An exposed greasy surface beside charged groups sets a binder two chemical tasks: it must cover the nonpolar side chains while leaving the charges paired or in water. The target here, a nucleotidyltransferase family protein from Mucilaginibacter, offered such a site, with a largely hydrophobic helix face near a strand bearing both leucines and an aspartate. All structures and binding effects below were computed, and however plausible, none was measured.

Target sequence: MVCNKAIFQSSEFINLCKLHKVKELYAFGSVARGTDNEASDIDLIVEIDELNPISKGKLLLSLFNKFEAYFNKKVDLLTVDSVQNPVLEEYIGTSKEIVYARD

Starting 87-residue minibinder: NNKEKKKIGELTPEEAEEKFKEYLLAYGFRLSDIPRQKEKILEILRKAGENEEEFLRELAKMGEPEFVEFVRKHPEVFEVIKERARQ

Predicted structure:
């Protein structure tokens, strides 16, 4: 396991979430199962508190770039709405873990 | 940001690419799929020319009807796609 609780509890990580209006963030895939290694991507699902789709897209791209720098790994960043695909829901729904929630 | 909004025709290639990615993410495409989806969308534009109705008709064939509605609802998306294709 490469991604532990501390990496999701750092002030840097928390500030990135706050600056990008994150309401909730979940890990899924190998990180959520605890089977991640040095080669693993970081699989995340985010809910951003922004109703304007264009503004949300800007926040998503910025957050993606900041997370790749922070984790020093490739990041797959999905939104809550985008996971309504049945195949993707099946893959994600049984192995996701909350890693950030706004107060 | 308090600076004035840039006109789409004044976007650098990097800025147009960034906005194109932002719009695809706004709709809900996965980041890993964006290169492939961009290629498909640009090819559709080449077939339709810069005719919006023809572009939307061909775009519907991607199997993403909600994306067609997204483009229709946000006219700046089509303009950025056209600018990106010109560069």
């Amino acid at each position: 396991m490469v991604c532990n609780k501390a990496i999701f509890q750092s002030s840097e990580f928390i500030n990135l979430c706050k600056l990008h209006k994150v309401k909730e963030l979940y890990a899924f895939g190998s990180v959520a199962r605890g089977t991640d290694n040095e080669a693993s991507d970081i699989d995340l699902i985010v809910e951003i508190d922004e109703l304007n789709p264009i503004s949300k897209g800007k926040l998503l791209l910025s957050l993606f770039n900041k997370f790749e720098a922070y984790f020093n790994k490739k990041v797959d960043l999905l939104t809550v709405d985008s996971v309504q695909n049945p195949v993707l829901e099946e893959y994600i729904g049984t192995s996701k873990e909350i890693v950030y929630a706004r107060d | 940001n308090n600076k004035e909004k840039k006109k789409i025709g004044e976007l650098t290639p990097e800025e147009a690419e960034e906005k194109f990615k932002e719009y695809l993410l706004a709709y809900g495409f996965r980041l890993s799929d964006i290169p492939r989806q961009k290629e498909k969308i640009l090819e559709i534009l080449r077939k339709a020319g810069e005719n919006e109705e023809e572009f939307l008709r061909e775009l519907a064939k991607m199997g993403e009807p909600e994306f067609v509605e997204f483009v229709r609802k946000h006219p700046e998306v089509f303009e950025v796609i056209k600018e990106r294709a010109r560069q």

The binder's second helix lay against the target helix. Binder Glu22 contacted target Gly57, Lys58 and Leu61, while binder Tyr23, Leu25 and Ala26 met target Ile54, Leu60/Leu61 and Pro53, respectively. Further along, binder Arg30 formed a salt bridge with target Asp76, and binder Leu31 rested on target Phe64. Every mutation below was made in the binder, on the current lead.

## Candidate 1

Glu18→Gln/Ser32→Arg gave a better predicted binder and became the current lead. Position 18 only grazed target Leu61 before and after. Ser32, in the third helix, had scarcely reached target Asp76, whereas the long, cationic arginine lay against it and formed a salt bridge. That pairing was the likelier cause, although neither mutation was tested alone.

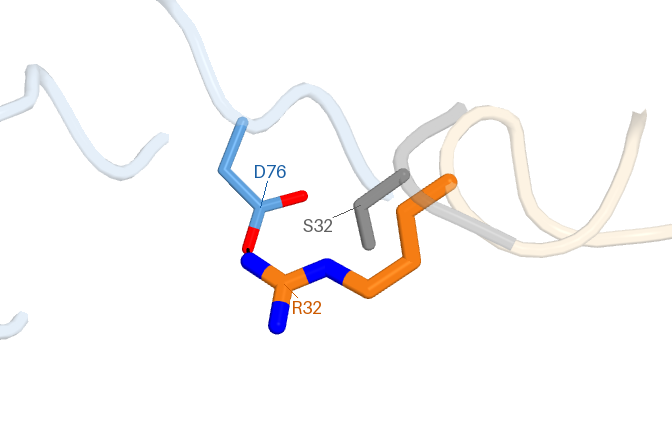
Ser32→Arg beside target Asp76, with the old side chain gray, the new one orange and target residues blue. These views use one predicted model apiece and draw its polar contacts as dashes; a bond that most other predictions lack is treated as absent in the text.

## Candidate 2

Tyr23→His/Leu25→Phe/Lys40→Arg was predicted to be severely damaging. Tyr23 had covered target Ile54 and Leu25 target Leu60 and Leu61, while Lys40 had no steady partner. The variant could not be placed reliably on the target, so no new contacts were available to explain the loss.

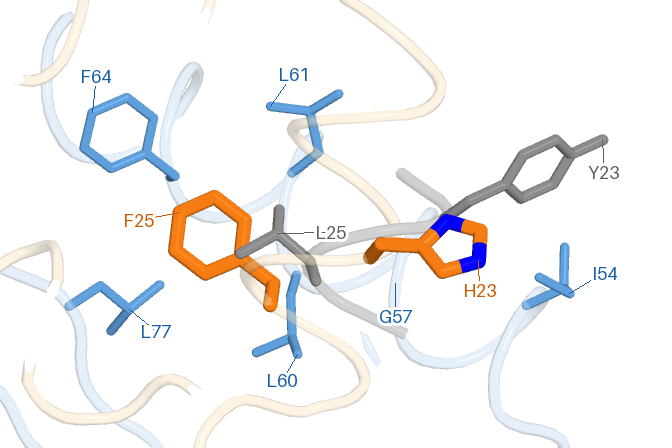
Leu25→Phe and Tyr23→His with target Ile54, Leu60, Leu61 and Phe64.

## Candidate 3

Gln18→Glu/Tyr23→Leu/Leu25→Lys produced a far poorer predicted binder, with no dependable binding geometry. Position 18 was peripheral, but position 23 lost the ring that had met target Ile54. Lysine at 25 brought a charge toward target Leu60 and Leu61, which could not replace its surrounding water, a plausible source of trouble.

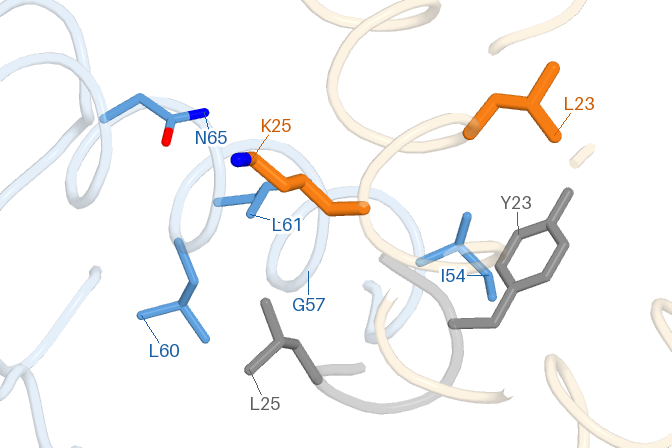
Leu25→Lys and Tyr23→Leu overlaid on the earlier design's pose, near target Ile54, Leu60 and Leu61.

## Candidate 4

Lys21→Met/Leu25→Phe was predicted to be highly damaging. Lys21 had brushed target Leu61, and Leu25 had nestled against target Leu60 and Leu61. Both replacements were hydrophobic, seemingly suitable for this surface, yet the complex became uncertain. The old contacts did not explain why.

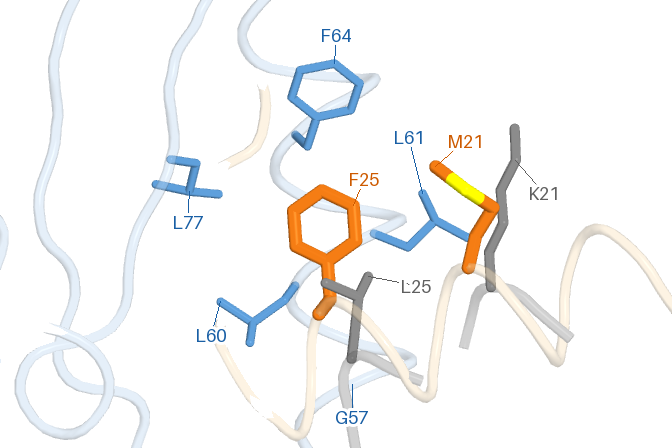
Leu25→Phe and Lys21→Met near target Leu60, Leu61 and Phe64.

## Candidate 5

With Glu22→Trp/Ala26→Trp, the design became a much poorer predicted binder and lacked a credible placement. Glu22 had lain over target Gly57, Lys58 and Leu61, and Ala26 against target Pro53 and Ile54 in the current lead. Two large indole rings may simply not have fitted between such closely apposed helices.

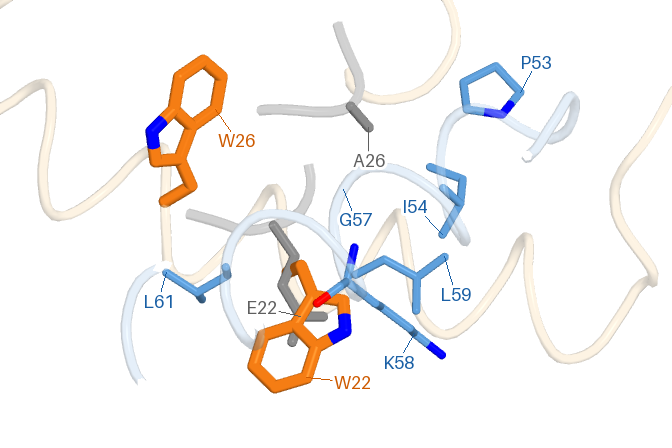
Glu22→Trp and Ala26→Trp superimposed on the earlier pose, with target Pro53, Ile54, Gly57, Lys58 and Leu61.

## Candidate 6

Lys21→Glu/Glu76→Ile was predicted to be very damaging. Binder Lys21 and Glu76 had made only glancing contact with target Leu61 and Ile54, respectively. One mutation reversed a charge and the other removed one, but such marginal contacts did not account for the loss of a well-defined complex.

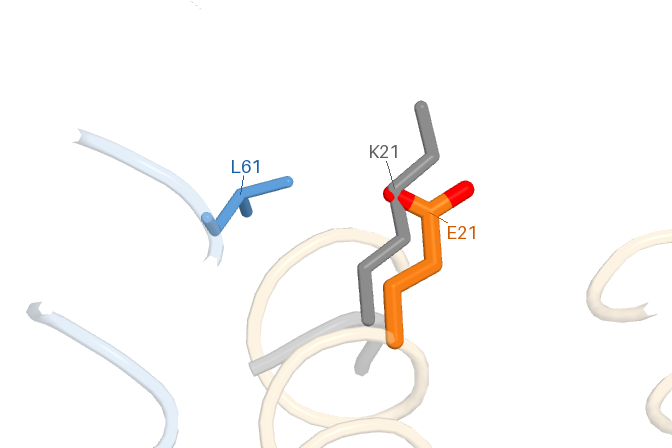
Lys21→Glu beside target Leu61.

## Candidate 7

The combination Tyr23→Leu/Leu25→Lys/Asp33→Ser made a far poorer predicted binder, whose position on the target was unresolved. Asp33 had held no lasting contact. Suspicion therefore fell on the pair shared with candidate 3, which altered the packing on target Ile54 and offered a charge to target Leu60 and Leu61.

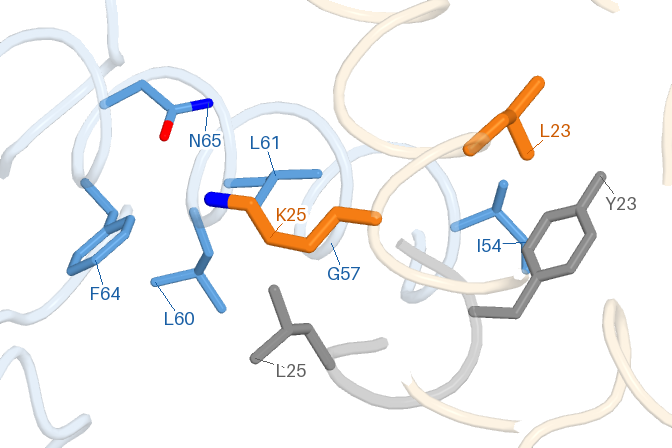
Leu25→Lys and Tyr23→Leu laid onto the earlier pose, near target Ile54, Leu60, Leu61 and Phe64.

## Candidate 8

Tyr23→Ile/Ala26→Glu/Gly28→Val was predicted to be strongly damaging, and no trustworthy arrangement emerged. Tyr23 and Ala26 had shared target Ile54, and glutamate at 26 put a carboxylate by that nonpolar residue and target Pro53. Gly28, in a loop skimming target Ser82, may also have supplied backbone freedom that valine lacks.

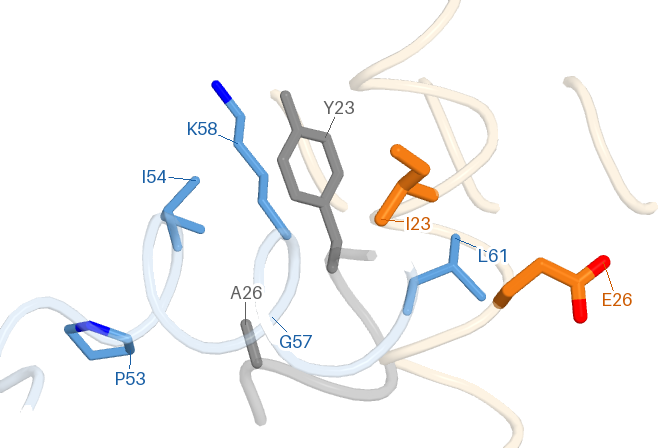
Ala26→Glu and Tyr23→Ile overlaid on the earlier pose, beside target Pro53, Ile54 and Gly57.

## Candidate 9

Leu25→Lys/Pro35→Arg yielded a much poorer predicted binder that could not be docked convincingly. Pro35 had no regular target contact, and this time Tyr23 was intact. The result strengthened the inference that a charge at 25 suited target Leu60 and Leu61 badly, though lysine was never tried alone.

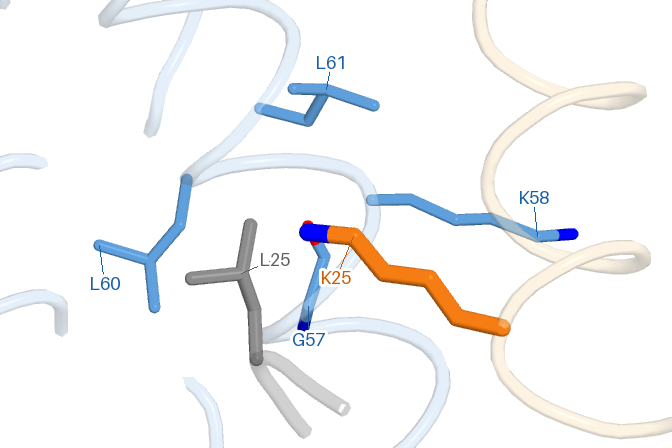
Leu25→Lys placed on the earlier pose, facing target Leu60 and Leu61.

## Candidate 10

Gly28→Leu/Leu31→Ile was predicted to be severely damaging, leaving the binding mode in doubt. The loop again lost its glycine near target Ser82, and the leucine on target Phe64 became a β-branched isomer. Either change could have disturbed the backbone leading into the third helix.

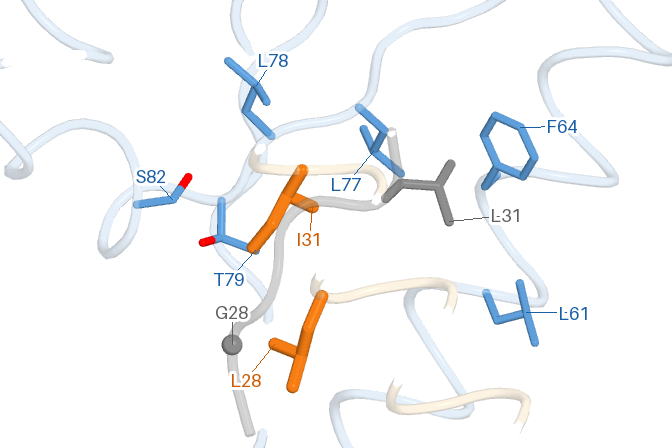
Leu31→Ile and Gly28→Leu with target Phe64, Leu77, Leu78 and Ser82.

## Candidate 11

From Glu22→Trp/Leu25→Ser came a far poorer predicted binder with no settled placement. Tryptophan may have crowded the site that Glu22 had occupied over target Gly57, Lys58 and Leu61. Serine, small and polar, probably could not cover target Leu60 and Leu61 as leucine had.

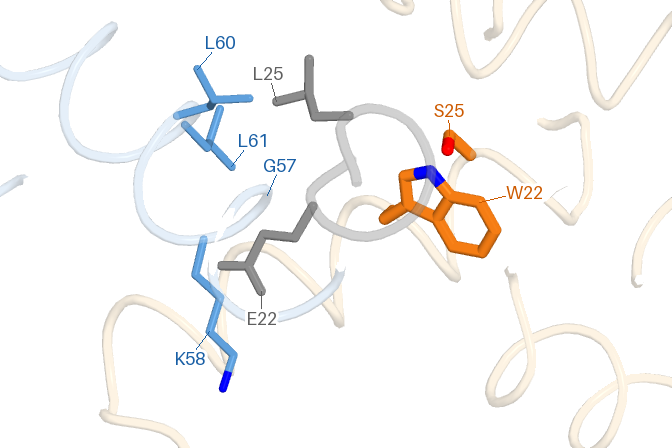
Glu22→Trp and Leu25→Ser superimposed on the earlier pose, with target Gly57, Lys58, Leu60 and Leu61.

## Candidate 12

Ala26→Ile/Ile81→Tyr was predicted to be highly damaging, and the modelled complex was unreliable. Ile81 had no stable target contact, though changing it might have affected the binder's fold. Ala26 had fitted against target Pro53 and Ile54. Isoleucine kept the nonpolar character, so size was the more plausible problem there.

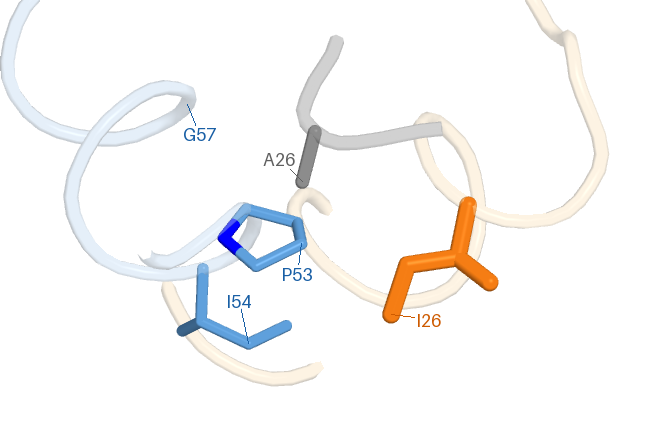
Ala26→Ile laid onto the earlier pose, near target Pro53, Ile54 and Gly57.

## Candidate 13

Tyr23→Met/Arg32→His/His74→Lys resulted in a much poorer predicted binder, without a clear binding geometry. Both Tyr23 and His74 had rested their rings on target Ile54. Histidine at 32, shorter than arginine and mostly neutral, was unlikely to preserve the salt bridge to target Asp76. The separate costs could not be distinguished.

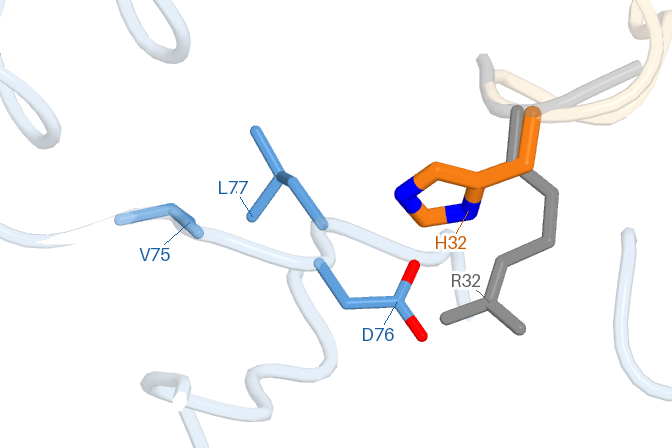
Arg32→His overlaid on the earlier pose, with target Val75, Asp76 and Leu77.

## Candidate 14

Gln18→Glu/Leu25→Phe/Leu31→Pro was predicted to be advantageous and became the current lead. The restored Glu18 still only skimmed target Leu61. Phe25 retained target Leu60 and Leu61 and added Phe64, while Pro31 kept target Phe64 and added Leu77. Binder Arg32 gained a salt bridge to target Asp43, although binder Glu22 and Ala26 lost contact with target Gly57 and Pro53, respectively.

Phe25 had also appeared in candidates 2 and 4, so its value apparently depended on context. Compact proline, often accommodated at the start of a helix, may have made room for the ring beside target Phe64.

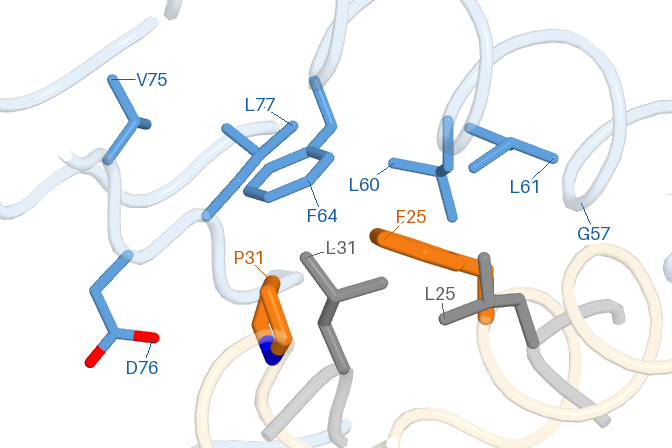
Leu25→Phe and Leu31→Pro with target Leu60, Leu61, Phe64 and Leu77.

## Candidate 15

Phe25→Met/Arg30→Gln/Glu76→Gln was predicted to be very damaging. Met25 held target Leu60 and Leu61 but lost Phe64. Gln30 stayed on target Leu78 and hydrogen-bonded to Ser82, but gave up the salt bridge to target Asp76. Binder position 76 remained marginal, near target Ile54. Binder Pro31 also lost target Leu77, and binder Arg32 lost target Asp43. One new hydrogen bond apparently could not offset this weakening of both packing and charge pairing.

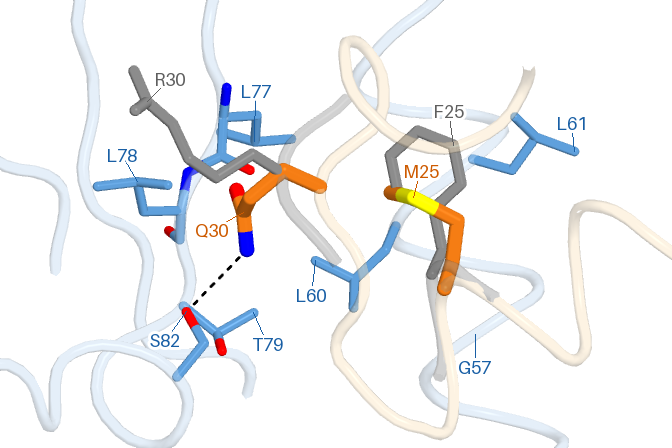
Phe25→Met and Arg30→Gln near target Leu60, Leu61, Leu78 and Ser82.

## Candidate 16

Lys21→Met/Tyr23→His made a better predicted binder, which took over as the current lead. Where lysine had only brushed target Leu61, the uncharged, flexible methionine packed against it. His23 maintained the contact with target Ile54 using a smaller ring. The added packing was a likely contributor, but was not isolated. Both mutations had appeared in much poorer predicted binders that carried Phe25 with Leu31, again suggesting that context mattered.

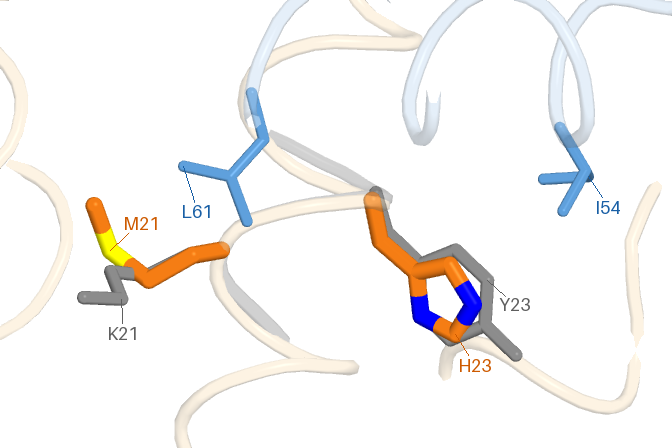
Tyr23→His and Lys21→Met beside target Ile54 and Leu61.

## Candidate 17

Glu22→Tyr/Pro31→Val gave a far poorer predicted binder that could not be positioned with confidence. Glu22 had lain against target Lys58 and Leu61, and Pro31 against target Phe64 and Leu77. Tyrosine may have crowded the helices, as suspected for tryptophan, while valine may have undone the local shape set by proline.

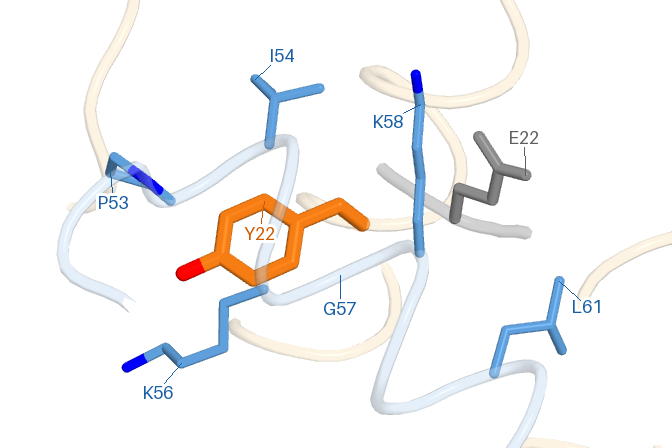
Glu22→Tyr superimposed on the earlier pose, with target Gly57, Lys58 and Leu61.

## What the target wanted

Candidate 16 was the best design overall, a far better predicted binder than the start, with a confidently modelled interface. It carried Lys21→Met/Tyr23→His/Leu25→Phe/Leu31→Pro/Ser32→Arg.

Final sequence: NNKEKKKIGELTPEEAEEKFMEHLFAYGFRPRDIPRQKEKILEILRKAGENEEEFLRELAKMGEPEFVEFVRKHPEVFEVIKERARQ

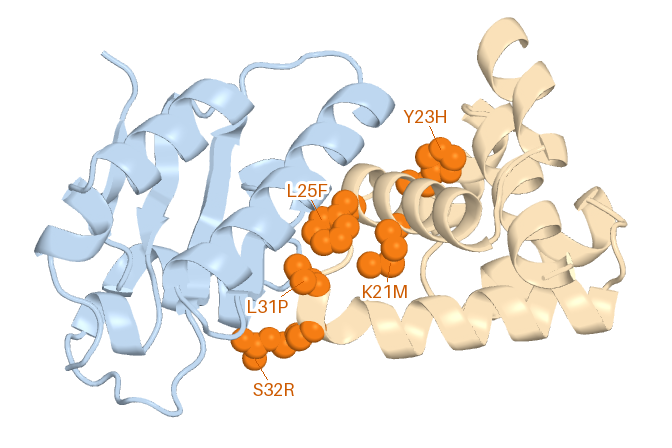
The whole final complex, with the target pale blue, the binder pale orange and side chains that differ from the start shown as orange spheres.

The predictions favored nonpolar cover over target Leu60, Leu61, Phe64 and Leu77, supplied by binder Met21, Phe25 and Pro31, with the phenylalanine favored only when proline accompanied it. Around target Ile54, they favored a small residue at binder position 26 and rings at 23, 70 and 74. Binder Glu22 remained against target Lys58 and Leu61. The acidic patch called for long cationic side chains: in the final model, binder Arg30 paired with target Asp76 and packed on Leu78, while binder Arg32 bridged to target Asp41, Asp43 and Asp76.

Because mutations always came in groups, the cautions remained inferences. The predictions argued against charged or small polar residues at binder position 25, aromatic bulk at 22, larger side chains at 26, replacing Gly28, β-branched residues at 31, and giving up the arginine at either 30 or 32.